Engineer: How does a small binder cover an oily patch while satisfying the charges around it? That is the problem at this site on a bacterial nucleotidyltransferase family protein.

The target: MNPIFAAALEVEHVVRSAGFPFCFIGGVAVQRWGQPRMTADVDLTIVTGFGGEERYVDALLTSFPGRLADARDFALRHRTLLLAASNGVHIDVALGAMPFEEHSVERASAFAISESESITTCSAEDLVVHKAFAGRDKDWGDIRGIVVRQPRLEHALIWSELLPLLELREDSSTEPKLRALFAAKQW

The starting 69-residue minibinder: SVDELFDEFERRGFSFDEIEEAITDAFRRMFTKYGDDDDDELDEELFEKMKKQVKKLVKRYKKKKKKKR

Predicted structure:
Amino acid sequence: MNPIFAAALEVEHVVRSAGFPFCFIGGVAVQRWGQPRMTADVDLTIVTGFGGEERYVDALLTSFPGRLADARDFALRHRTLLLAASNGVHIDVALGAMPFEEHSVERASAFAISESESITTCSAEDLVVHKAFAGRDKDWGDIRGIVVRQPRLEHALIWSELLPLLELREDSSTEPKLRALFAAKQW
Amino acid sequence: SVDELFDEFERRGFSFDEIEEAITDAFRRMFTKYGDDDDDELDEELFEKMKKQVKKLVKRYKKKKKKKR
């Protein structure tokens, strides 16, 4: 089995058994929705809400070693828990509480990675929101791959989630860039 | 809208200072990964700019809520 998918299955088992709302994002979700590419780590969101994050962090550190000496304190300060899977693959956990993150978990669905195994990833629309907000060159490459492969993307949903986030960072360049990309790919 | 986002935090019982802090922390995390390839696109200068914007928007929202009292 692909070591990235093996790590994803391992962490999904733990978080599902704990009853934590979650979905995979980042490169794992790109495998599902976009142009497949090499990814080095597993990224997921767990919806902890604001307050009480300790129980999520402590539960995960019981099952996985942290990658920092102060991984617990780092997670509580920065809402990012850095773990390693049993096979050494890096696992990055976002302690989600923003409404967008809750909505992403609610819209998440199963992605079959074999005949008998699946993992839970965010939707294609929510993956576009993540990548457009980050806006690195590699993220735009991923967005292009998604748009080409997903002709039924719900643009209105993307805008409803993305535009408030862009206002928070005072960004004026992302919206016209994404609109141009959507317009160029309409078939 | 940003105002609808702030309304949601307020419904959940956040003070205006808590909204500002929560969004600022979530903002850094959502779009920056720790662990360290060299694509720290969200550098300290950019992060400080974003913190100022969040503070400005929360202040504007606070004034709007006082007008509706």

Analyst: All structures and binding outcomes here are computed predictions, not measurements. Each mutant is compared with the reference, the best design so far, beginning with this three-helix binder.

Engineer: Does Leu5Arg/Gln53Asn reduce the binder's affinity?

Analyst: Yes, predicted affinity falls sharply. In helix 1, Leu5 rests against target Met98 and Pro99, whereas arginine turns to target Ser160, Glu161 and Pro164, and the binder shifts. In helix 3, Asn53 still hydrogen-bonds to the target backbone. Losing a hydrophobic anchor may be the cost, though neither edit is isolated.

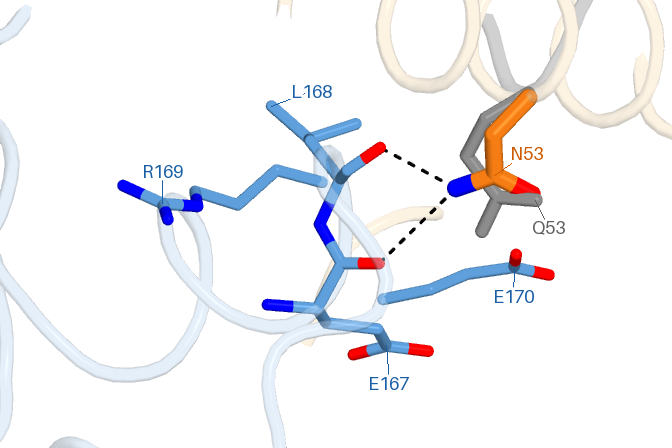
Gln53Asn, with the old side chain gray, the new one orange, and target Glu167, Leu168, Arg169 and Glu170 blue. In every panel, a dashed line is a polar contact in that particular model; only those that persist from model to model count as bonds in the text.

Engineer: Should Lys33Glu/Glu41Asp go into the affinity-maturation round?

Analyst: No; it seems to undermine predicted binding. Binder loop residue 33 trades a glancing contact with target Asp43 and Asp92 for a salt bridge to Arg136, while binder residue 41 stays unengaged. Binder Phe9 loses target Phe50, but the contacts don't clearly explain the decline.

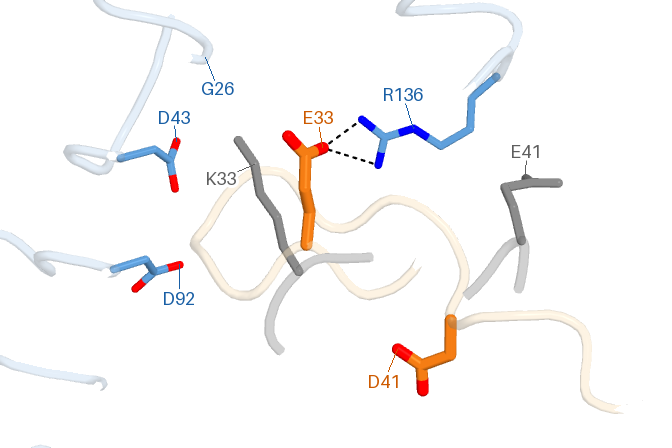
Lys33Glu/Glu41Asp, with target Asp43, Asp92 and Arg136.

Engineer: What consequence does Ala22Val/Phe31Gln/Tyr34Pro/Asp36Glu have for binding?

Analyst: Modelled binding becomes stronger, making this the reference. In helix 2, Val22 keeps target Phe50 and adds Ala97 and Met98. In the loop, the longer Glu36 reaches target Lys138 for a salt bridge. Binder Gln31 and Pro34 only graze the target. Added packing and charge pairing may both help.

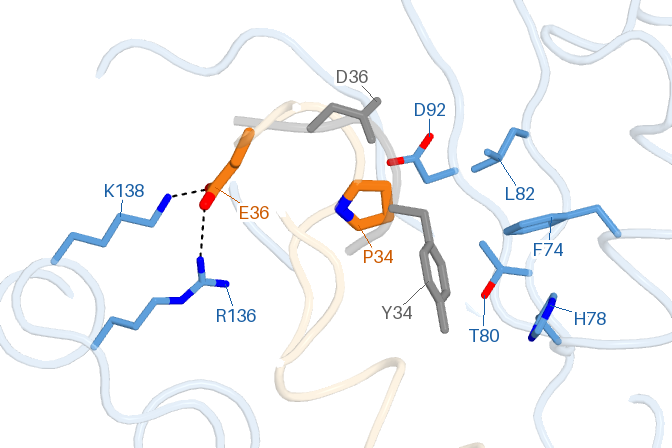
Tyr34Pro/Asp36Glu, with target Thr80, Asp92, Arg136 and Lys138.

Engineer: Weaker or stronger: the binder with Glu8Phe/Ala26Ser/Phe47Tyr?

Analyst: Stronger in the prediction, so all three carry forward. In helix 1, Phe8 gives up glutamate's hydrogen bond to target His103 and lies against Pro99 and Glu102. Binder residue 26 still meets target Met98, and binder residue 47 remains unengaged. Aromatic rings sit well on proline, a plausible but unisolated contribution.

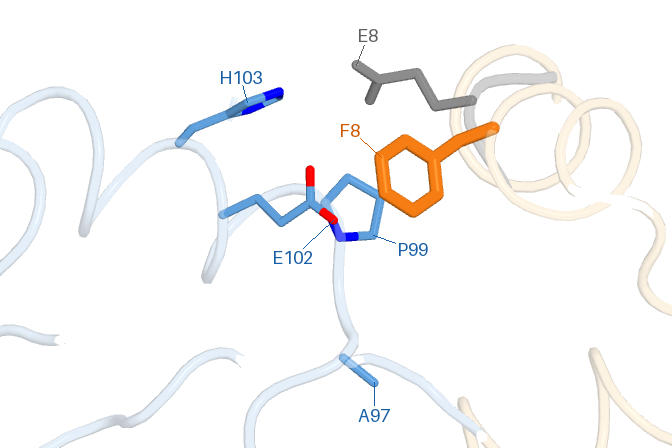
Glu8Phe, with target Pro99, Glu102 and His103.

Engineer: Does Leu5Val/Met30Leu make the association less stable?

Analyst: No, predicted stability is about the same, and the reference stays. Binder Val5 keeps target Pro99 but loses Leu168. In helix 2, Leu30 meets target Phe133 as methionine does. Both positions remain hydrophobic, which may explain the tolerance.

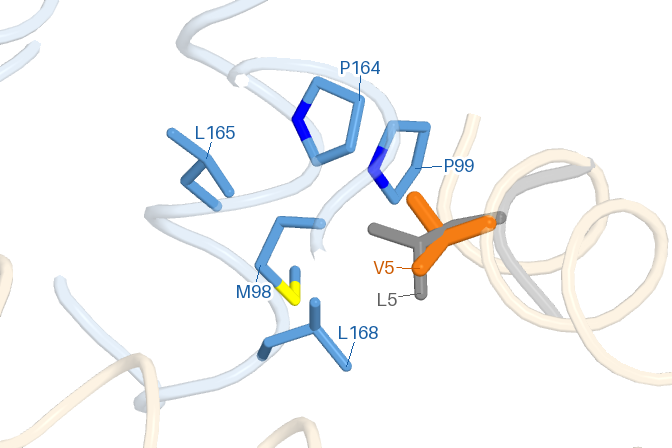
Leu5Val, with target Met98, Pro99 and Leu168.

Engineer: Tell me whether Glu18Ile/Phe27Trp/Met30Trp/Val54Leu affects binding.

Analyst: It seems to: predicted binding weakens greatly. Binder Trp30 spreads beyond target Phe133 to Met98, Phe100, Glu101 and Leu165, but binder residue 27 loses target Met98, Leu165 and Leu168. Binder Phe6 and Gln53 also lose target Leu168, while the other two edits change little. Two tryptophans a turn apart may crowd the interface.

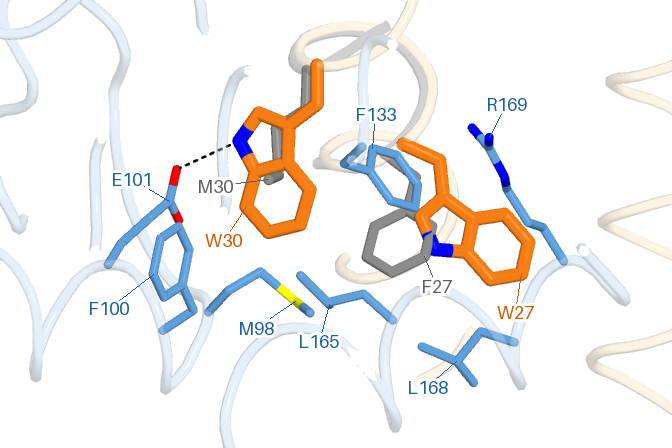
Phe27Trp/Met30Trp, with target Met98, Phe100, Phe133, Leu165 and Leu168.

Engineer: Does Leu5Val/Lys67Ala reduce affinity?

Analyst: No, it raises predicted affinity and becomes the reference. Binder Val5 again keeps target Pro99 and releases Leu168, which binder Ile23 now contacts. Residue 67, in helix 3, has no lasting contact either way. Since Leu5Val brings no gain alongside Met30Leu, valine alone can't be credited, and the cause is unclear.

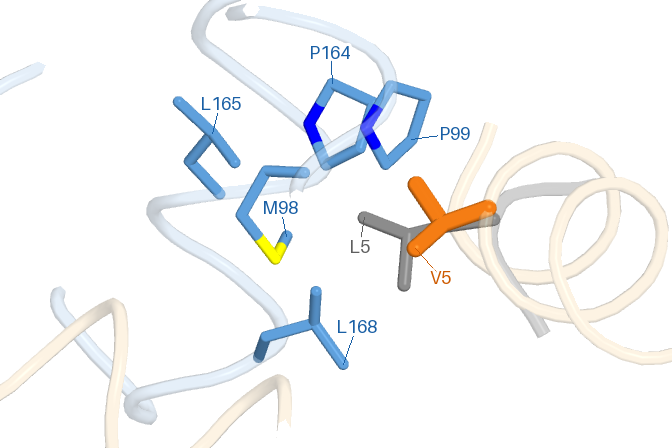
Leu5Val, with target Pro99, Pro164 and Leu168.

Engineer: Should Val5Ala/Phe14Trp go into affinity maturation?

Analyst: No; it is predicted to undermine binding severely. Binder Ala5 loses target Pro99 and only brushes Leu168, while loop residue Trp14 keeps target Phe50. Binder Val2, Phe9 and Ile23 also lose contacts. Alanine may be too small to seat helix 1, although tryptophan's bulk could contribute.

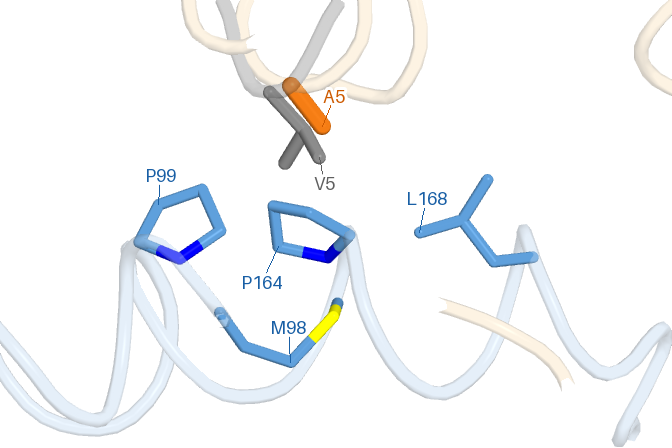
Val5Ala, with target Met98, Pro99, Pro164 and Leu168.

Engineer: What does Phe14Leu/Phe27Leu do to binding?

Analyst: Computed binding becomes stronger, and both edits join the reference. Binder Leu14 retains target Phe50. Binder Leu27 keeps target Phe133 and Leu168 but gives up Met98, Leu165 and Arg169. Meanwhile binder Asp25 reaches target Arg79, and binder Arg29 hydrogen-bonds to the backbone of target Leu95. Less bulk may let helix 2 settle better.

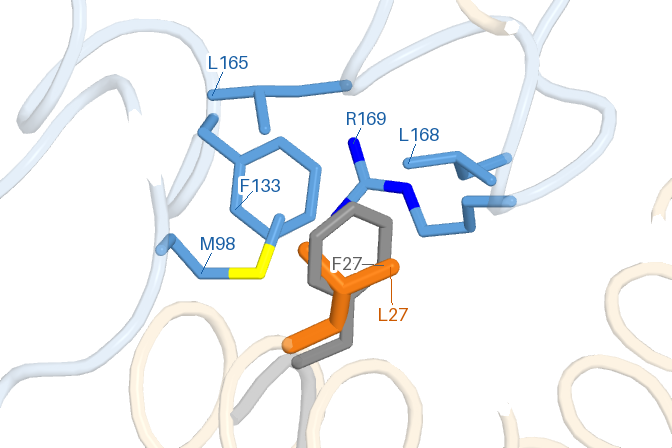
Phe27Leu, with target Met98, Phe133, Leu165, Leu168 and Arg169.

Engineer: Weaker or stronger with Arg11Asp/Asp43Val?

Analyst: Neither, by prediction, so the reference stands. These binder positions, in helices 1 and 3, make no persistent target contact before or after, which probably explains it. Binder Arg29 loses its bond to target Leu95 without evident cost.

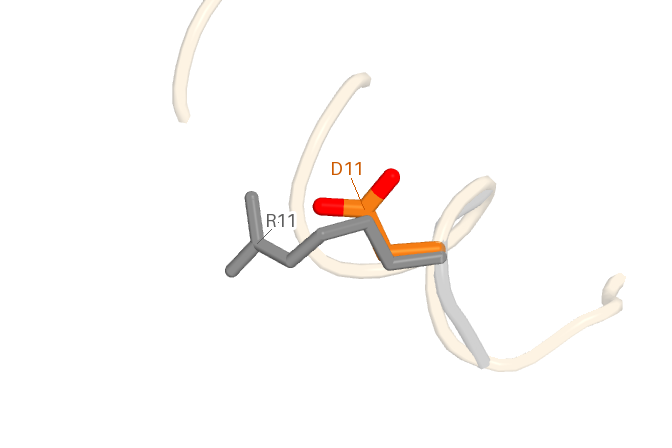
Arg11Asp, with no target residue close enough to draw.

Engineer: Does Met30Leu/Asp43Val destabilize the association?

Analyst: No, modelled stability is about the same, and neither edit is kept. Binder Leu30 holds target Phe133 but loses Phe100, and binder residue 43 stays off the interface. A salt bridge appears between binder Lys33 and target Asp92, with no net benefit.

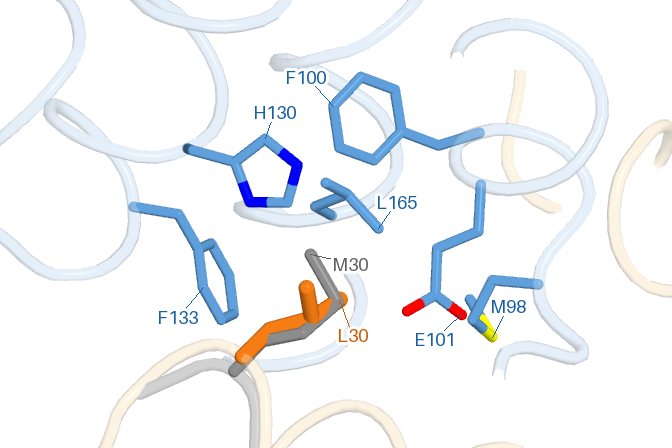
Met30Leu, with target Phe100, His130 and Phe133.

Engineer: Tell me whether Val2Arg/Glu18Tyr affects binding.

Analyst: It seems to: expected binding is far weaker. In helix 1, Arg2 hydrogen-bonds to target Glu167 but loses valine's contact with Pro164. In helix 2, Tyr18 keeps target Phe50 and adds a bond to the Gly51 backbone. Binder Ile23, however, loses target Met98 and Leu168. The new hydrogen bonds apparently don't repay the lost hydrophobic packing.

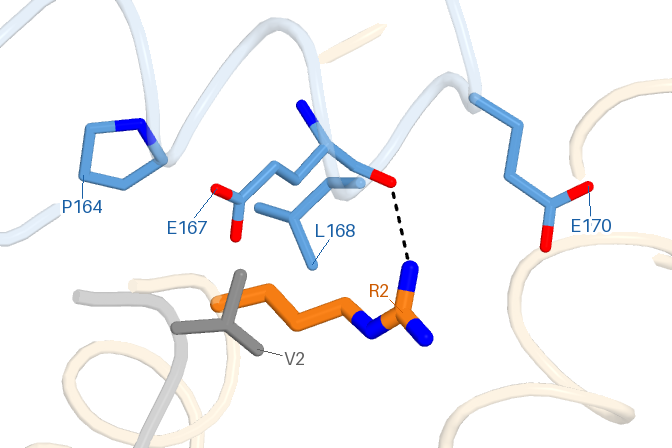
Val2Arg, with target Pro164, Glu167, Leu168 and Glu170.

Engineer: Does Val2Ala/Met30Leu/Gln53Asn reduce affinity?

Analyst: No, predicted affinity stays about level, and the reference is unchanged. Binder Ala2 loses target Pro164, and binder Leu30 loses target Phe100. Binder Asn53 bonds to the backbone of target Leu168 as well as Glu167, and binder Lys56 pairs with target Glu170, perhaps compensating. Tolerance of Asn53 here suggests that arginine is the main problem in Leu5Arg/Gln53Asn.

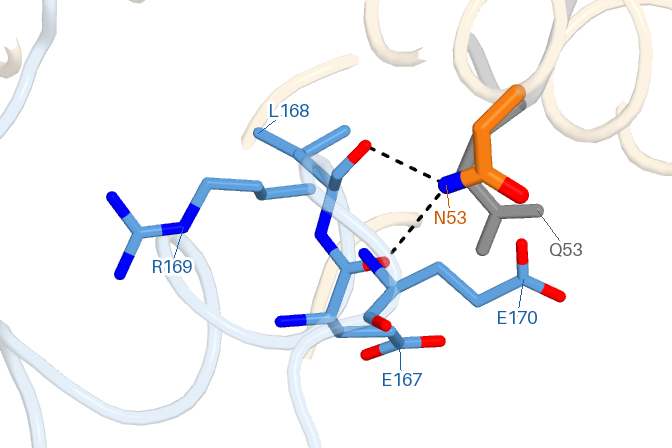
Gln53Asn, with target Glu167, Leu168, Arg169 and Glu170.

Engineer: Should Met30Leu/Lys66Ala go into affinity maturation?

Analyst: Optional; predicted binding seems unaffected, and the edits aren't carried forward. Binder Leu30 again retains target Phe133 without Phe100, so that extra reach looks dispensable. Residue 66, in helix 3, stays unengaged.

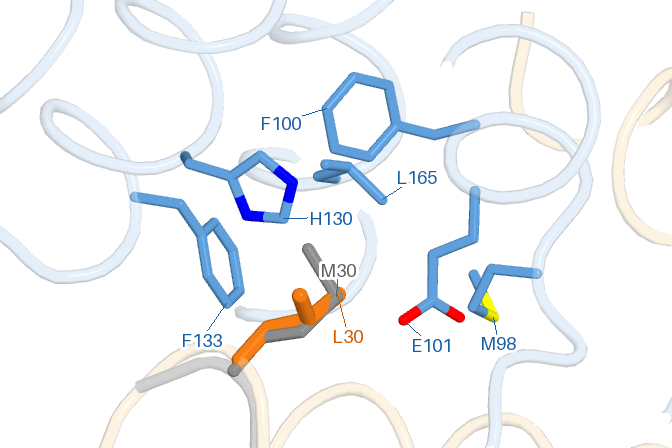
Met30Leu, with target Met98, Phe100 and Phe133.

Engineer: What consequence does Ile23Asp/Lys33Ile/Val54Leu/Lys56Tyr have?

Analyst: Predicted binding becomes much weaker. The mutant can't be placed reliably, so its contacts are unknown. In the reference, Ile23 in helix 2 sits against target Met98 and Leu168, while the other edited residues only skim the target. Burying aspartate's charge there is a likely cause, though the edits aren't separated.

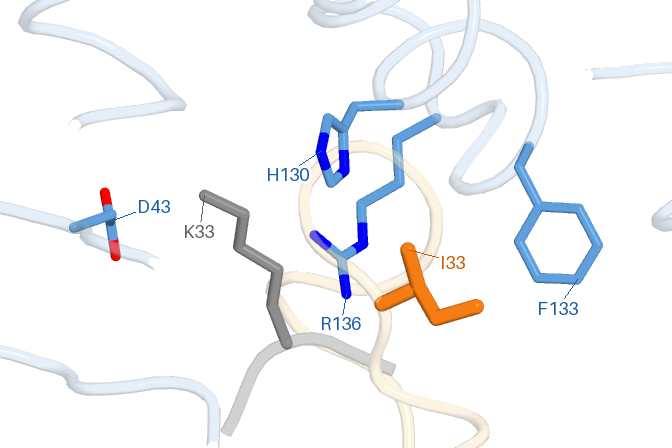
Lys33Ile, laid onto the reference's pose, with target Asp43, His130, Phe133 and Arg136.

Engineer: Which design is best overall?

Analyst: The one carrying Leu5Val/Glu8Phe/Phe14Leu/Ala22Val/Ala26Ser/Phe27Leu/Phe31Gln/Tyr34Pro/Asp36Glu/Phe47Tyr/Lys67Ala. It is predicted to bind far better than the start, with a confidently modelled interface.

Its sequence: SVDEVFDFFERRGLSFDEIEEVITDSLRRMQTKPGEDDDDELDEELYEKMKKQVKKLVKRYKKKKKAKR

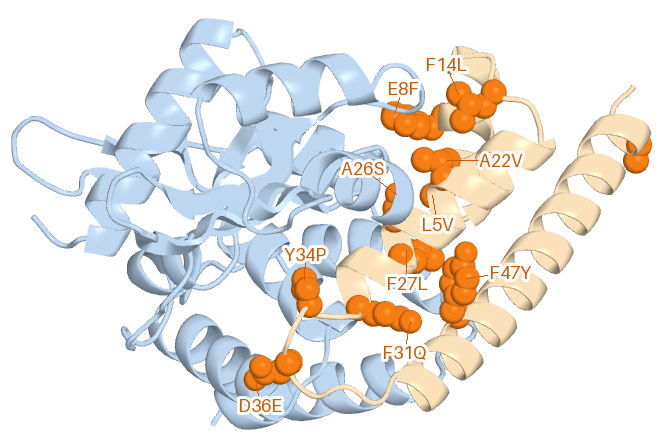
The final complex, with the target pale blue, the binder pale orange, and side chains that differ from the start as orange spheres.

Engineer: So what does this target want from a binder?

Analyst: The predictions favor a hydrophobic face of moderate bulk. Binder Val5, Phe8 and Phe9 cover target Pro99. Binder Val2, Phe6, Ile23, Leu27 and Leu57 surround target Leu168. Binder Leu14 and Val22 meet target Phe50, and either methionine or leucine at binder position 30 suits target Phe133.

Around that face, they favor polar partners: binder Arg12, Arg29 and Glu36 pair with target Glu102, Glu101 and Lys138 respectively, and an amide at binder position 53 bonds to the target backbone.

Because the edits come in groups, the cautions are inferences. The predictions argue against charge at binder positions 2, 5 and 23, alanine at 5, and paired tryptophans at 27 and 30. An extra salt bridge or hydrogen bond seems a poor trade for hydrophobic fit.